Engineer: The target is an Acb2/Tad1 hairpin domain-containing protein from Gammaproteobacteria, possibly just one domain of it.

Its sequence is: MKGVDVIGTFNNESKAPIDEIKKRAAELIDLIQVTGLNGRHNAIATTHIETATMFAVKSIFTPDGK

The starting minibinder is: SLKAFLKGEIRIYKAIVNEMLDDVNNPEYAKQAKEFGAGEFKKDLEELKKDQQAFLDDDEESEDDEKIFLSLAARLSGLLRQAIDFNDLIANN

The predicted pose of the binder on its target:
Amino acid sequence: MKGVDVIGTFNNESKAPIDEIKKRAAELIDLIQVTGLNGRHNAIATTHIETATMFAVKSIFTPDGK
Amino acid sequence: SLKAFLKGEIRIYKAIVNEMLDDVNNPEYAKQAKEFGAGEFKKDLEELKKDQQAFLDDDEESEDDEKIFLSLAARLSGLLRQAIDFNDLIANN
């Protein structure tokens, strides 16, 4: 039995992964904005990370094949 | 050219706006869309899409091209954050 199967007995199984994904994406964006010297590259990178986050969240509640 | 590259990015961004419009207009999530207050969100997406298309339709190289691009990207960034919140709402309801 996997640990995630035990965790699956809680009311809101998708909430913790979504919060973690959003947190890590925000941390990556913050790092890019602090370290990057090129504003255009920073903006493009940020937009792609936000896009990836949107799809990652959608993937948690969207059955395969749809 | 720089503008040709920026247009390539804007074409990608426009497809992402269409994805967000499809999500918020999906009848399966109509209750969540109402709870979210999606009317303003839809309006902002359509306005951004119009301005993205205007950038794509303008072939004149301008010293303002990067500034316009950054403005469009910032508007998309704000709407993407709203889309993430909307999908979070769907996942948890």
């Amino acid at each position: 039995m996997k640990g995630v199967d035990v965790i699956g007995t809680f009311n809101n199984e998708s909430k913790a992964p979504i919060d973690e994904i959003k947190k890590r994406a925000a941390e990556l964006i913050d790092l890019i904005q602090v370290t990057g010297l090129n504003g255009r590259h920073n903006a493009i990178a940020t937009t792609h990370i936000e896009t990836a986050t949107m799809f990652a969240v959608k993937s948690i509640f969207t059955p395969d094949g749809k | 050219s720089l503008k040709a590259f920026l247009k390539g990015e804007i074409r990608i961004y426009k497809a992402i706006v269409n994805e967000m419009l499809d999500d918020v207009n999906n009848p399966e999530y109509a209750k969540q869309a109402k709870e979210f207050g999606a009317g303003e969100f839809k309006k902002d997406l359509e306005e951004l899409k119009k301005d993205q298309q205007a950038f794509l339709d303008d072939d004149e190289e301008s010293e303002d091209d990067e500034k316009i691009f950054l403005s469009l990207a910032a508007r998309l960034s704000g709407l993407l954050r709203q889309a993430i919140d909307f999908n979070d709402l769907i996942a948890n309801n």

What is the site like?

Analyst: It is mostly helical. The target's Ile44, Thr47, Thr51, Met54, Phe55 and Phe61 form a largely nonpolar strip, bordered by Lys22, Arg40, Glu50 and Lys58. The binder covers it with helices 1 and 4. All structures and outcomes here are computed predictions, with no laboratory measurement behind them. Each mutant is compared with the template, the best design so far.

Engineer: What happens with Leu6 to Trp, Glu19 to Met and Leu80 to Asn in the binder?

Analyst: The mutant is strongly disfavored by the calculation. In the template, Leu80 rests against target Glu50, Thr51 and Met54, Glu19 pairs with target Lys58, and Leu6 grazes target Arg40. The mutant cannot be placed reliably, so its contacts are unknown. A polar amide may suit Leu80's sheltered spot poorly.

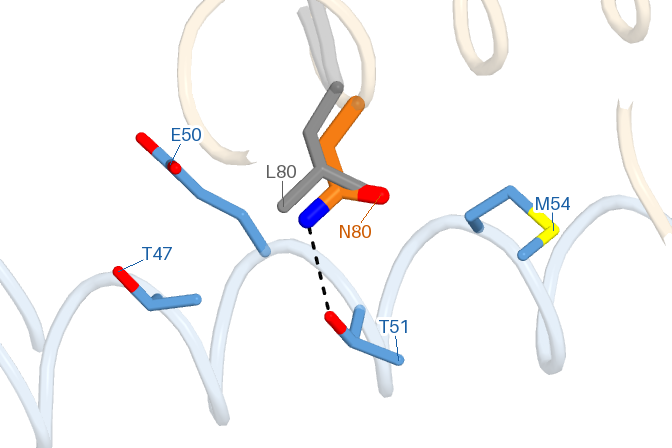
Binder Leu80 to Asn near target Glu50, Thr51 and Met54, with the old side chain gray, the new one orange and target residues blue. Only one of the repeated predictions is pictured each time, with dashes for its possible hydrogen bonds; some don't hold up in repeat predictions, and the text doesn't count them.

Engineer: And Tyr13 to Phe, Ala73 to Thr and Arg81 to Asp?

Analyst: Together they are predicted to diminish binding. Phe13 keeps Tyr13's contact with target Thr47 and adds His48, while Thr73 meets target Ala43. But Arg81's salt bridge to target Glu50 gives way to two neighboring negative charges, which may outweigh the added packing.

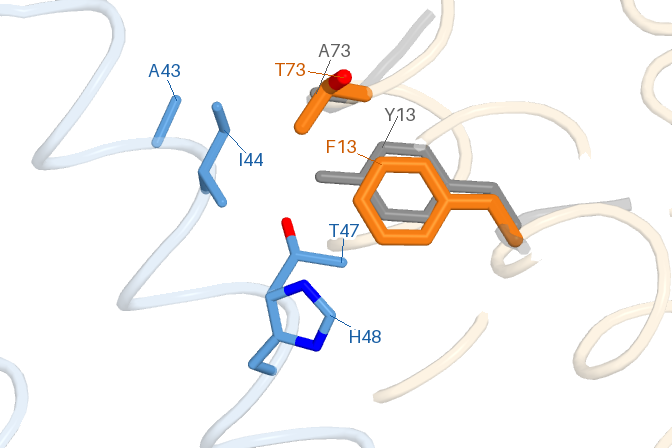
Binder Tyr13 to Phe and Ala73 to Thr, with target Ala43, Thr47 and His48.

Engineer: What about Leu76 to His with Asn87 to Leu?

Analyst: That mutant is superior by the score and becomes the template. Leu87 keeps the asparagine's contacts with target Lys58 and Phe61 and adds Met54, plausibly a better match for this greasy patch. His76 only brushes target Thr47, where Leu76 was packed.

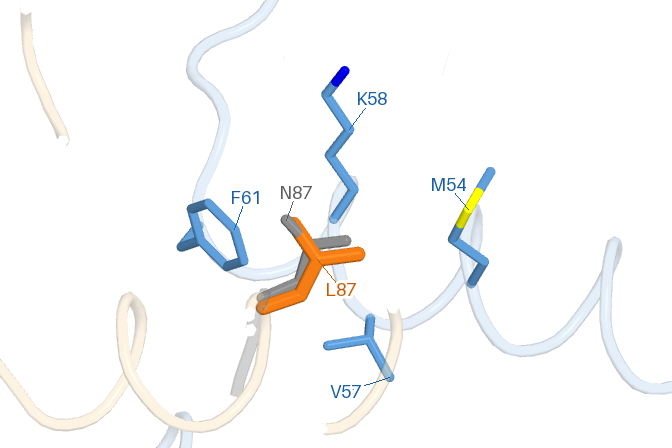
Binder Asn87 to Leu, with target Met54, Lys58 and Phe61.

Engineer: And Glu28 to Lys, with Leu87 back to Asn?

Analyst: It is predicted to bind more weakly. Glu28's salt bridge to target Lys66 disappears. Asn87 hydrogen-bonds to the backbone of target Met54 and touches Val57 and Phe61, but lacks leucine's packing against Met54 and Lys58. That fits a preference for leucine, though neither mutation is isolated.

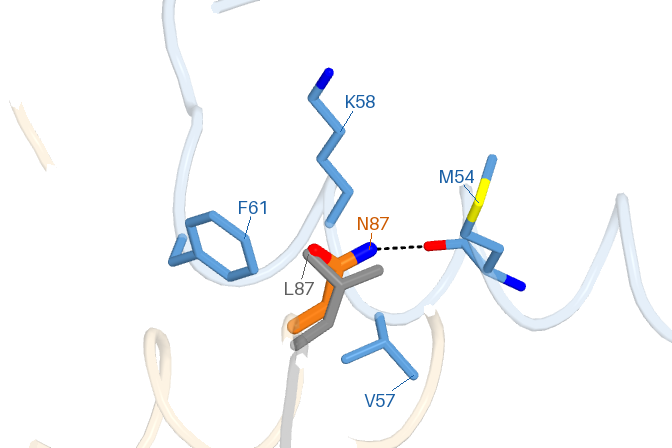
Binder Leu87 to Asn, with target Met54, Val57 and Phe61.

Engineer: How do Leu2 to Glu and Tyr29 to Val fare?

Analyst: The calculation disfavors them. Leu2's packing against target Arg40 and Tyr29's light touch on target Phe61 both vanish. Glu2 forms no lasting pair with that arginine, and binder Glu66 loses its salt bridge to it. A nearby opposite charge does not guarantee a bridge.

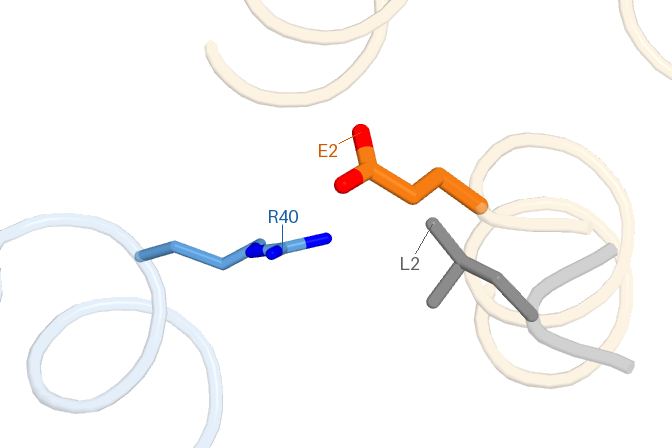
Binder Leu2 to Glu, with target Arg40.

Engineer: What does Ala73 to Val do alone?

Analyst: It is predicted to boost binding and is carried forward. Alanine hardly reaches target Thr47, whereas valine sits against both Ala43 and Thr47, probably filling spare room. Binder Ser77 gains a hydrogen bond to target Thr47, and binder Leu70 takes over from Leu2 against target Arg40.

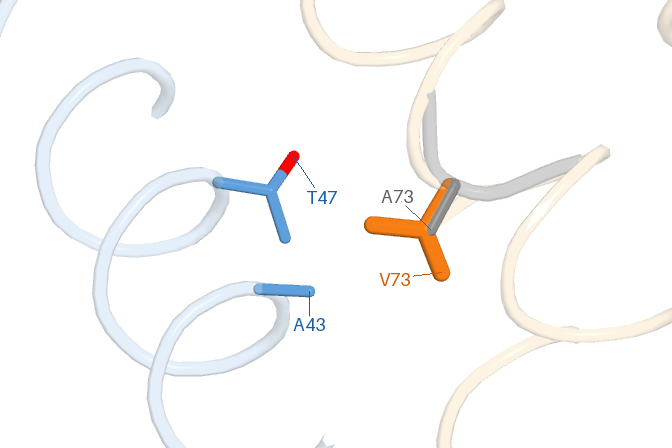
Binder Ala73 to Val, with target Ala43 and Thr47.

Engineer: And Leu80 to Ser with Leu87 to Asp?

Analyst: The pair is far inferior by the score. Ser80 only skims the surface that leucine covered, and both positions lose target Met54. Asp87 gains a salt bridge to target Lys58, but binder Glu19 loses its own. The likely cost is the missing hydrophobic packing.

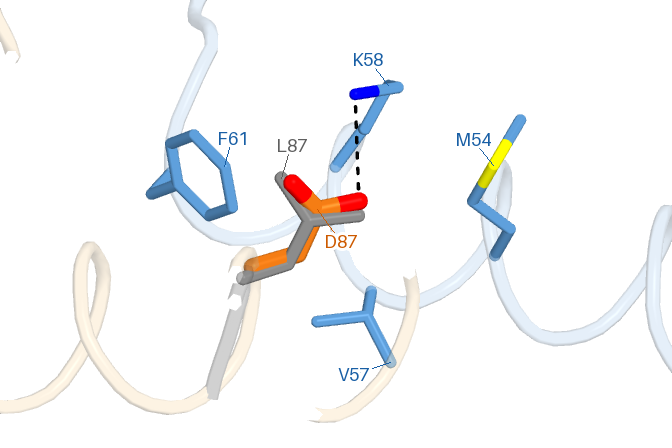
Binder Leu87 to Asp, with target Met54, Lys58 and Phe61.

Engineer: What about Leu80 to Ile?

Analyst: Predicted binding is essentially unchanged, so the template keeps leucine. Ile80 retains contact with target Glu50 and Thr51, though not Met54. A nonpolar side chain of the same size seems to be tolerated.

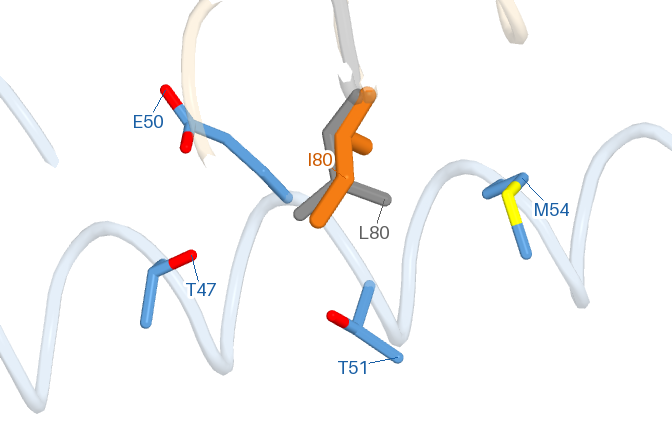
Binder Leu80 to Ile, with target Glu50, Thr51 and Met54.

Engineer: And Tyr29 to Trp with Ile84 to Ala?

Analyst: This mutant is predicted to bind much more weakly, and no dependable arrangement emerges. In the template, Tyr29 merely grazes target Phe61, while Ile84 nestles among target Lys22, Thr53 and Met54. Alanine could leave a hollow there, although the bulky tryptophan may also contribute.

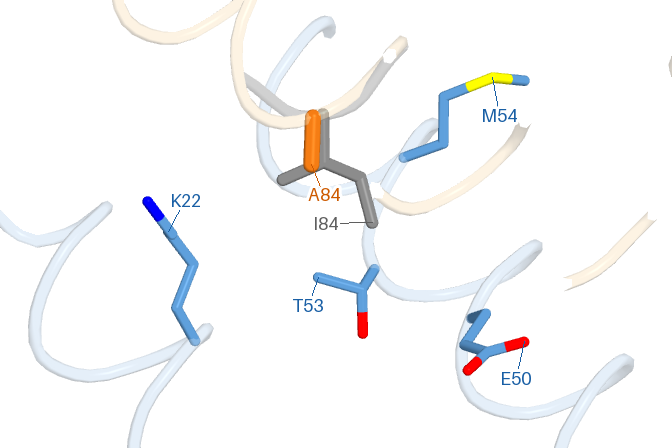
Binder Ile84 to Ala, laid onto the earlier design's pose, with target Lys22, Thr53 and Met54.

Engineer: What comes of Leu6 to Pro, Glu19 to Tyr and Ala33 to Val?

Analyst: They are favored by the calculation, and all three enter the template. Tyr19 stays against target Phe55 but gives up glutamate's contact with target Met54 and salt bridge to Lys58. Pro6, like leucine, just brushes target Arg40, and position 33 has no steady contact either way. Binder Phe69 and Ile84 gain contacts with target Arg40 and Glu50, respectively. An aromatic partner may suit Phe55, but the contacts do not clearly explain the gain.

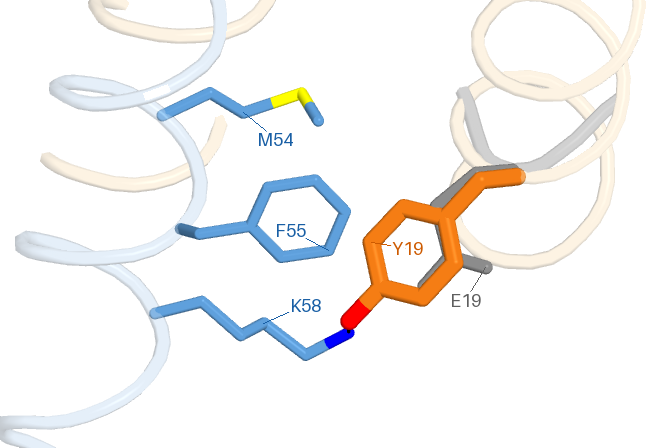
Binder Glu19 to Tyr, the old binder laid onto the new pose, with target Met54, Phe55 and Lys58.

Engineer: And Phe5 to Ile with Ala91 to Phe?

Analyst: They are predicted to diminish binding sharply. Ile5 loses the ring's contact with target Ile44, and Phe91 reaches only target Phe61, as alanine already did. Binder Ser77 loses its hydrogen bond to target Thr47, and binder Asp85 its bridge to target Lys22, suggesting that helix 4 sits less well.

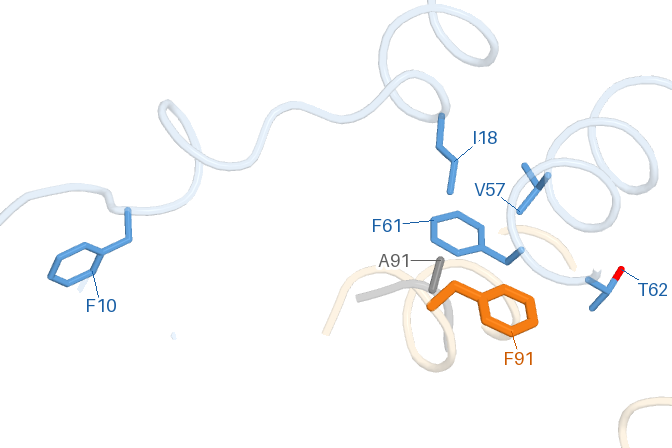
Binder Ala91 to Phe, with target Ile18, Val57 and Phe61.

Engineer: How about Tyr13 to Arg with Glu28 to Lys?

Analyst: By the score, that is far inferior. Arg13 hydrogen-bonds to target Thr47 in place of tyrosine's packing, while binder Ser77 loses its bond to that threonine and binder Leu80 loses target Met54. Position 28 has no stable contact before or after, so arginine is the likelier cause, though the charge reversal may matter too.

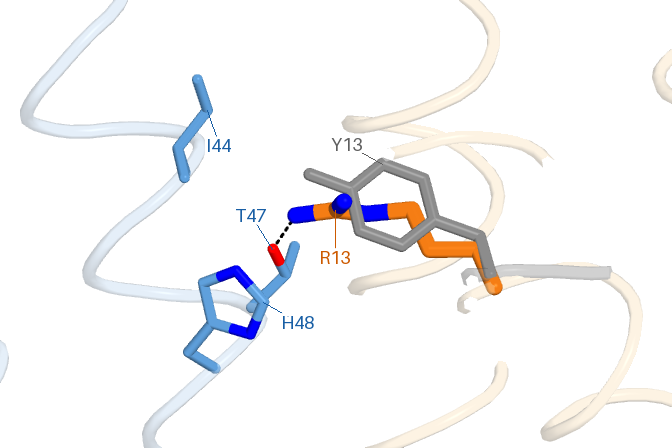
Binder Tyr13 to Arg, with target Ile44, Thr47 and His48.

Engineer: And Glu28 to Lys, Glu66 to Asp and Leu80 to Ile?

Analyst: The combination is disfavored by the calculation. Asp66 preserves the bridge to target Arg40, Lys28 stays unengaged, and Ile80 touches target Glu50 and Met54 but not Thr51. Binder Val73 and Ser77 both lose target Thr47. Since Ile80 alone was neutral in an earlier template, the other mutations or the changed context may be responsible.

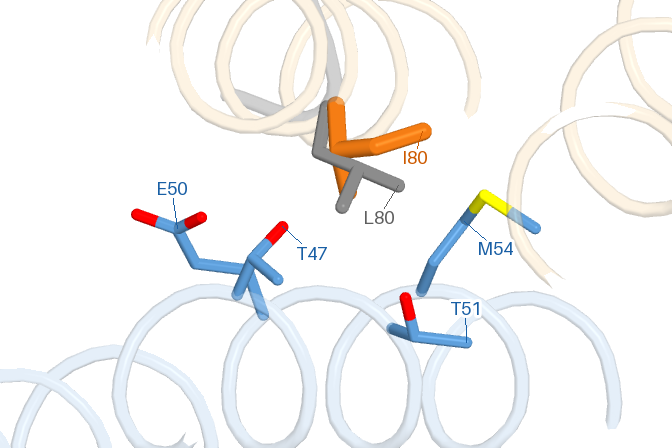
Binder Leu80 to Ile, with target Thr47, Glu50, Thr51 and Met54.

Engineer: What about Asp85 to Pro and Asp88 to Met?

Analyst: The mutant is predicted to bind far more weakly, with no trustworthy placement. Both template aspartates pair with target Lys22, although Asp88 also lies near the like charge of target Asp19. Neither replacement can form a salt bridge, and proline may distort helix 4.

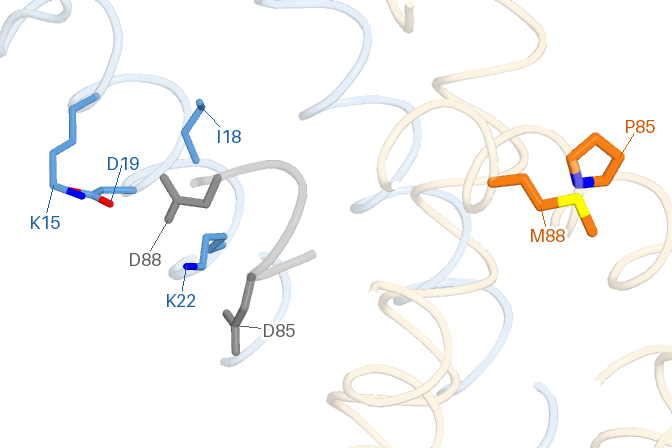
Binder Asp85 to Pro and Asp88 to Met, laid onto the earlier design's pose, with target Ile18, Asp19 and Lys22.

Engineer: And Tyr13 to Asp with Leu87 to Phe?

Analyst: That pair is inferior by the score. Phe87 keeps leucine's contacts with target Met54 and Phe61 and adds Lys58. Asp13, however, loses tyrosine's hold on target Thr47, and binder Val73 and Ser77 lose theirs too. The trouble probably lies around that threonine.

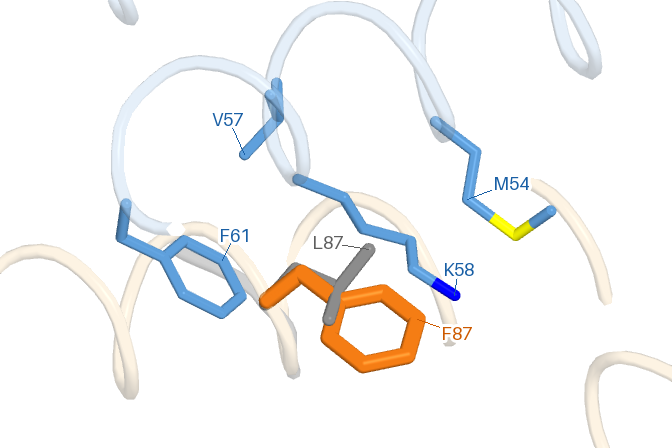
Binder Leu87 to Phe, with target Met54, Lys58 and Phe61.

Engineer: How do Glu9 to Lys, Ser77 to Phe and Ile90 to Val fare?

Analyst: The calculation heavily disfavors them and leaves the binder's position uncertain. In the template, Glu9 hydrogen-bonds to target His48, Ser77 does so to target Thr47 and Glu50, and Ile90 leans on target Phe61. Phenylalanine cannot make serine's bonds and may crowd the interface, but the three effects cannot be separated.

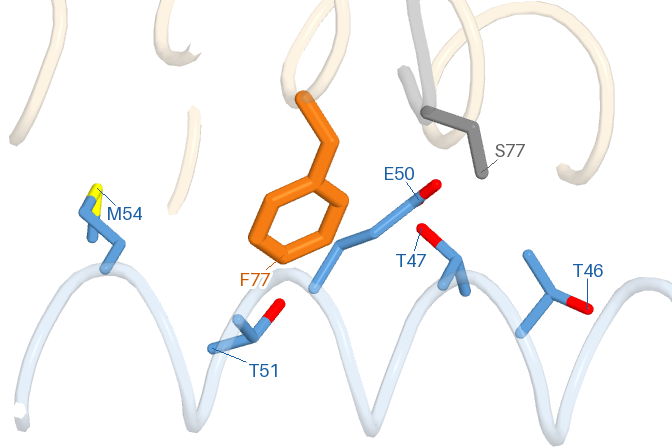
Binder Ser77 to Phe, laid onto the earlier design's pose, with target Thr47, Glu50 and Thr51.

Engineer: Which design is best overall?

Analyst: The one carrying Leu6 to Pro, Glu19 to Tyr, Ala33 to Val, Ala73 to Val, Leu76 to His and Asn87 to Leu. It is far superior to the start by the score, with a confidently predicted interface.

Its sequence is: SLKAFPKGEIRIYKAIVNYMLDDVNNPEYAKQVKEFGAGEFKKDLEELKKDQQAFLDDDEESEDDEKIFLSLVARHSGLLRQAIDFLDLIANN

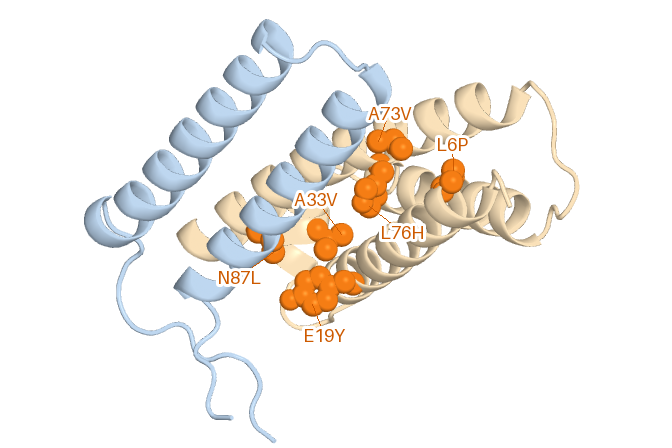
The final complex, with the target pale blue, the binder pale orange and side chains that differ from the start as orange spheres.

Engineer: So what does this target want from a binder?

Analyst: The predictions favor a nonpolar ridge along helix 4: valine at 73 against target Ala43 and Thr47, leucine or isoleucine at 80, and Ile84 and Leu87 around target Met54. On helix 1, they favor aromatic rings at 5, 13 and 19, facing target Ile44, Thr47 and Phe55, respectively. The preferred polar partners are a small hydrogen-bonding serine at 77, arginine at 81 for target Glu50, and acids at 85 and 88 for target Lys22 and at 66 for target Arg40.

They argue against small or polar replacements at binder positions 80, 84 and 87, charge at 13, an acid at 81, bulk at 77 or 91, and proline within helix 4. Only Val73's predicted gain and Ile80's tolerance rest on single mutations; the rest is inferred from combinations.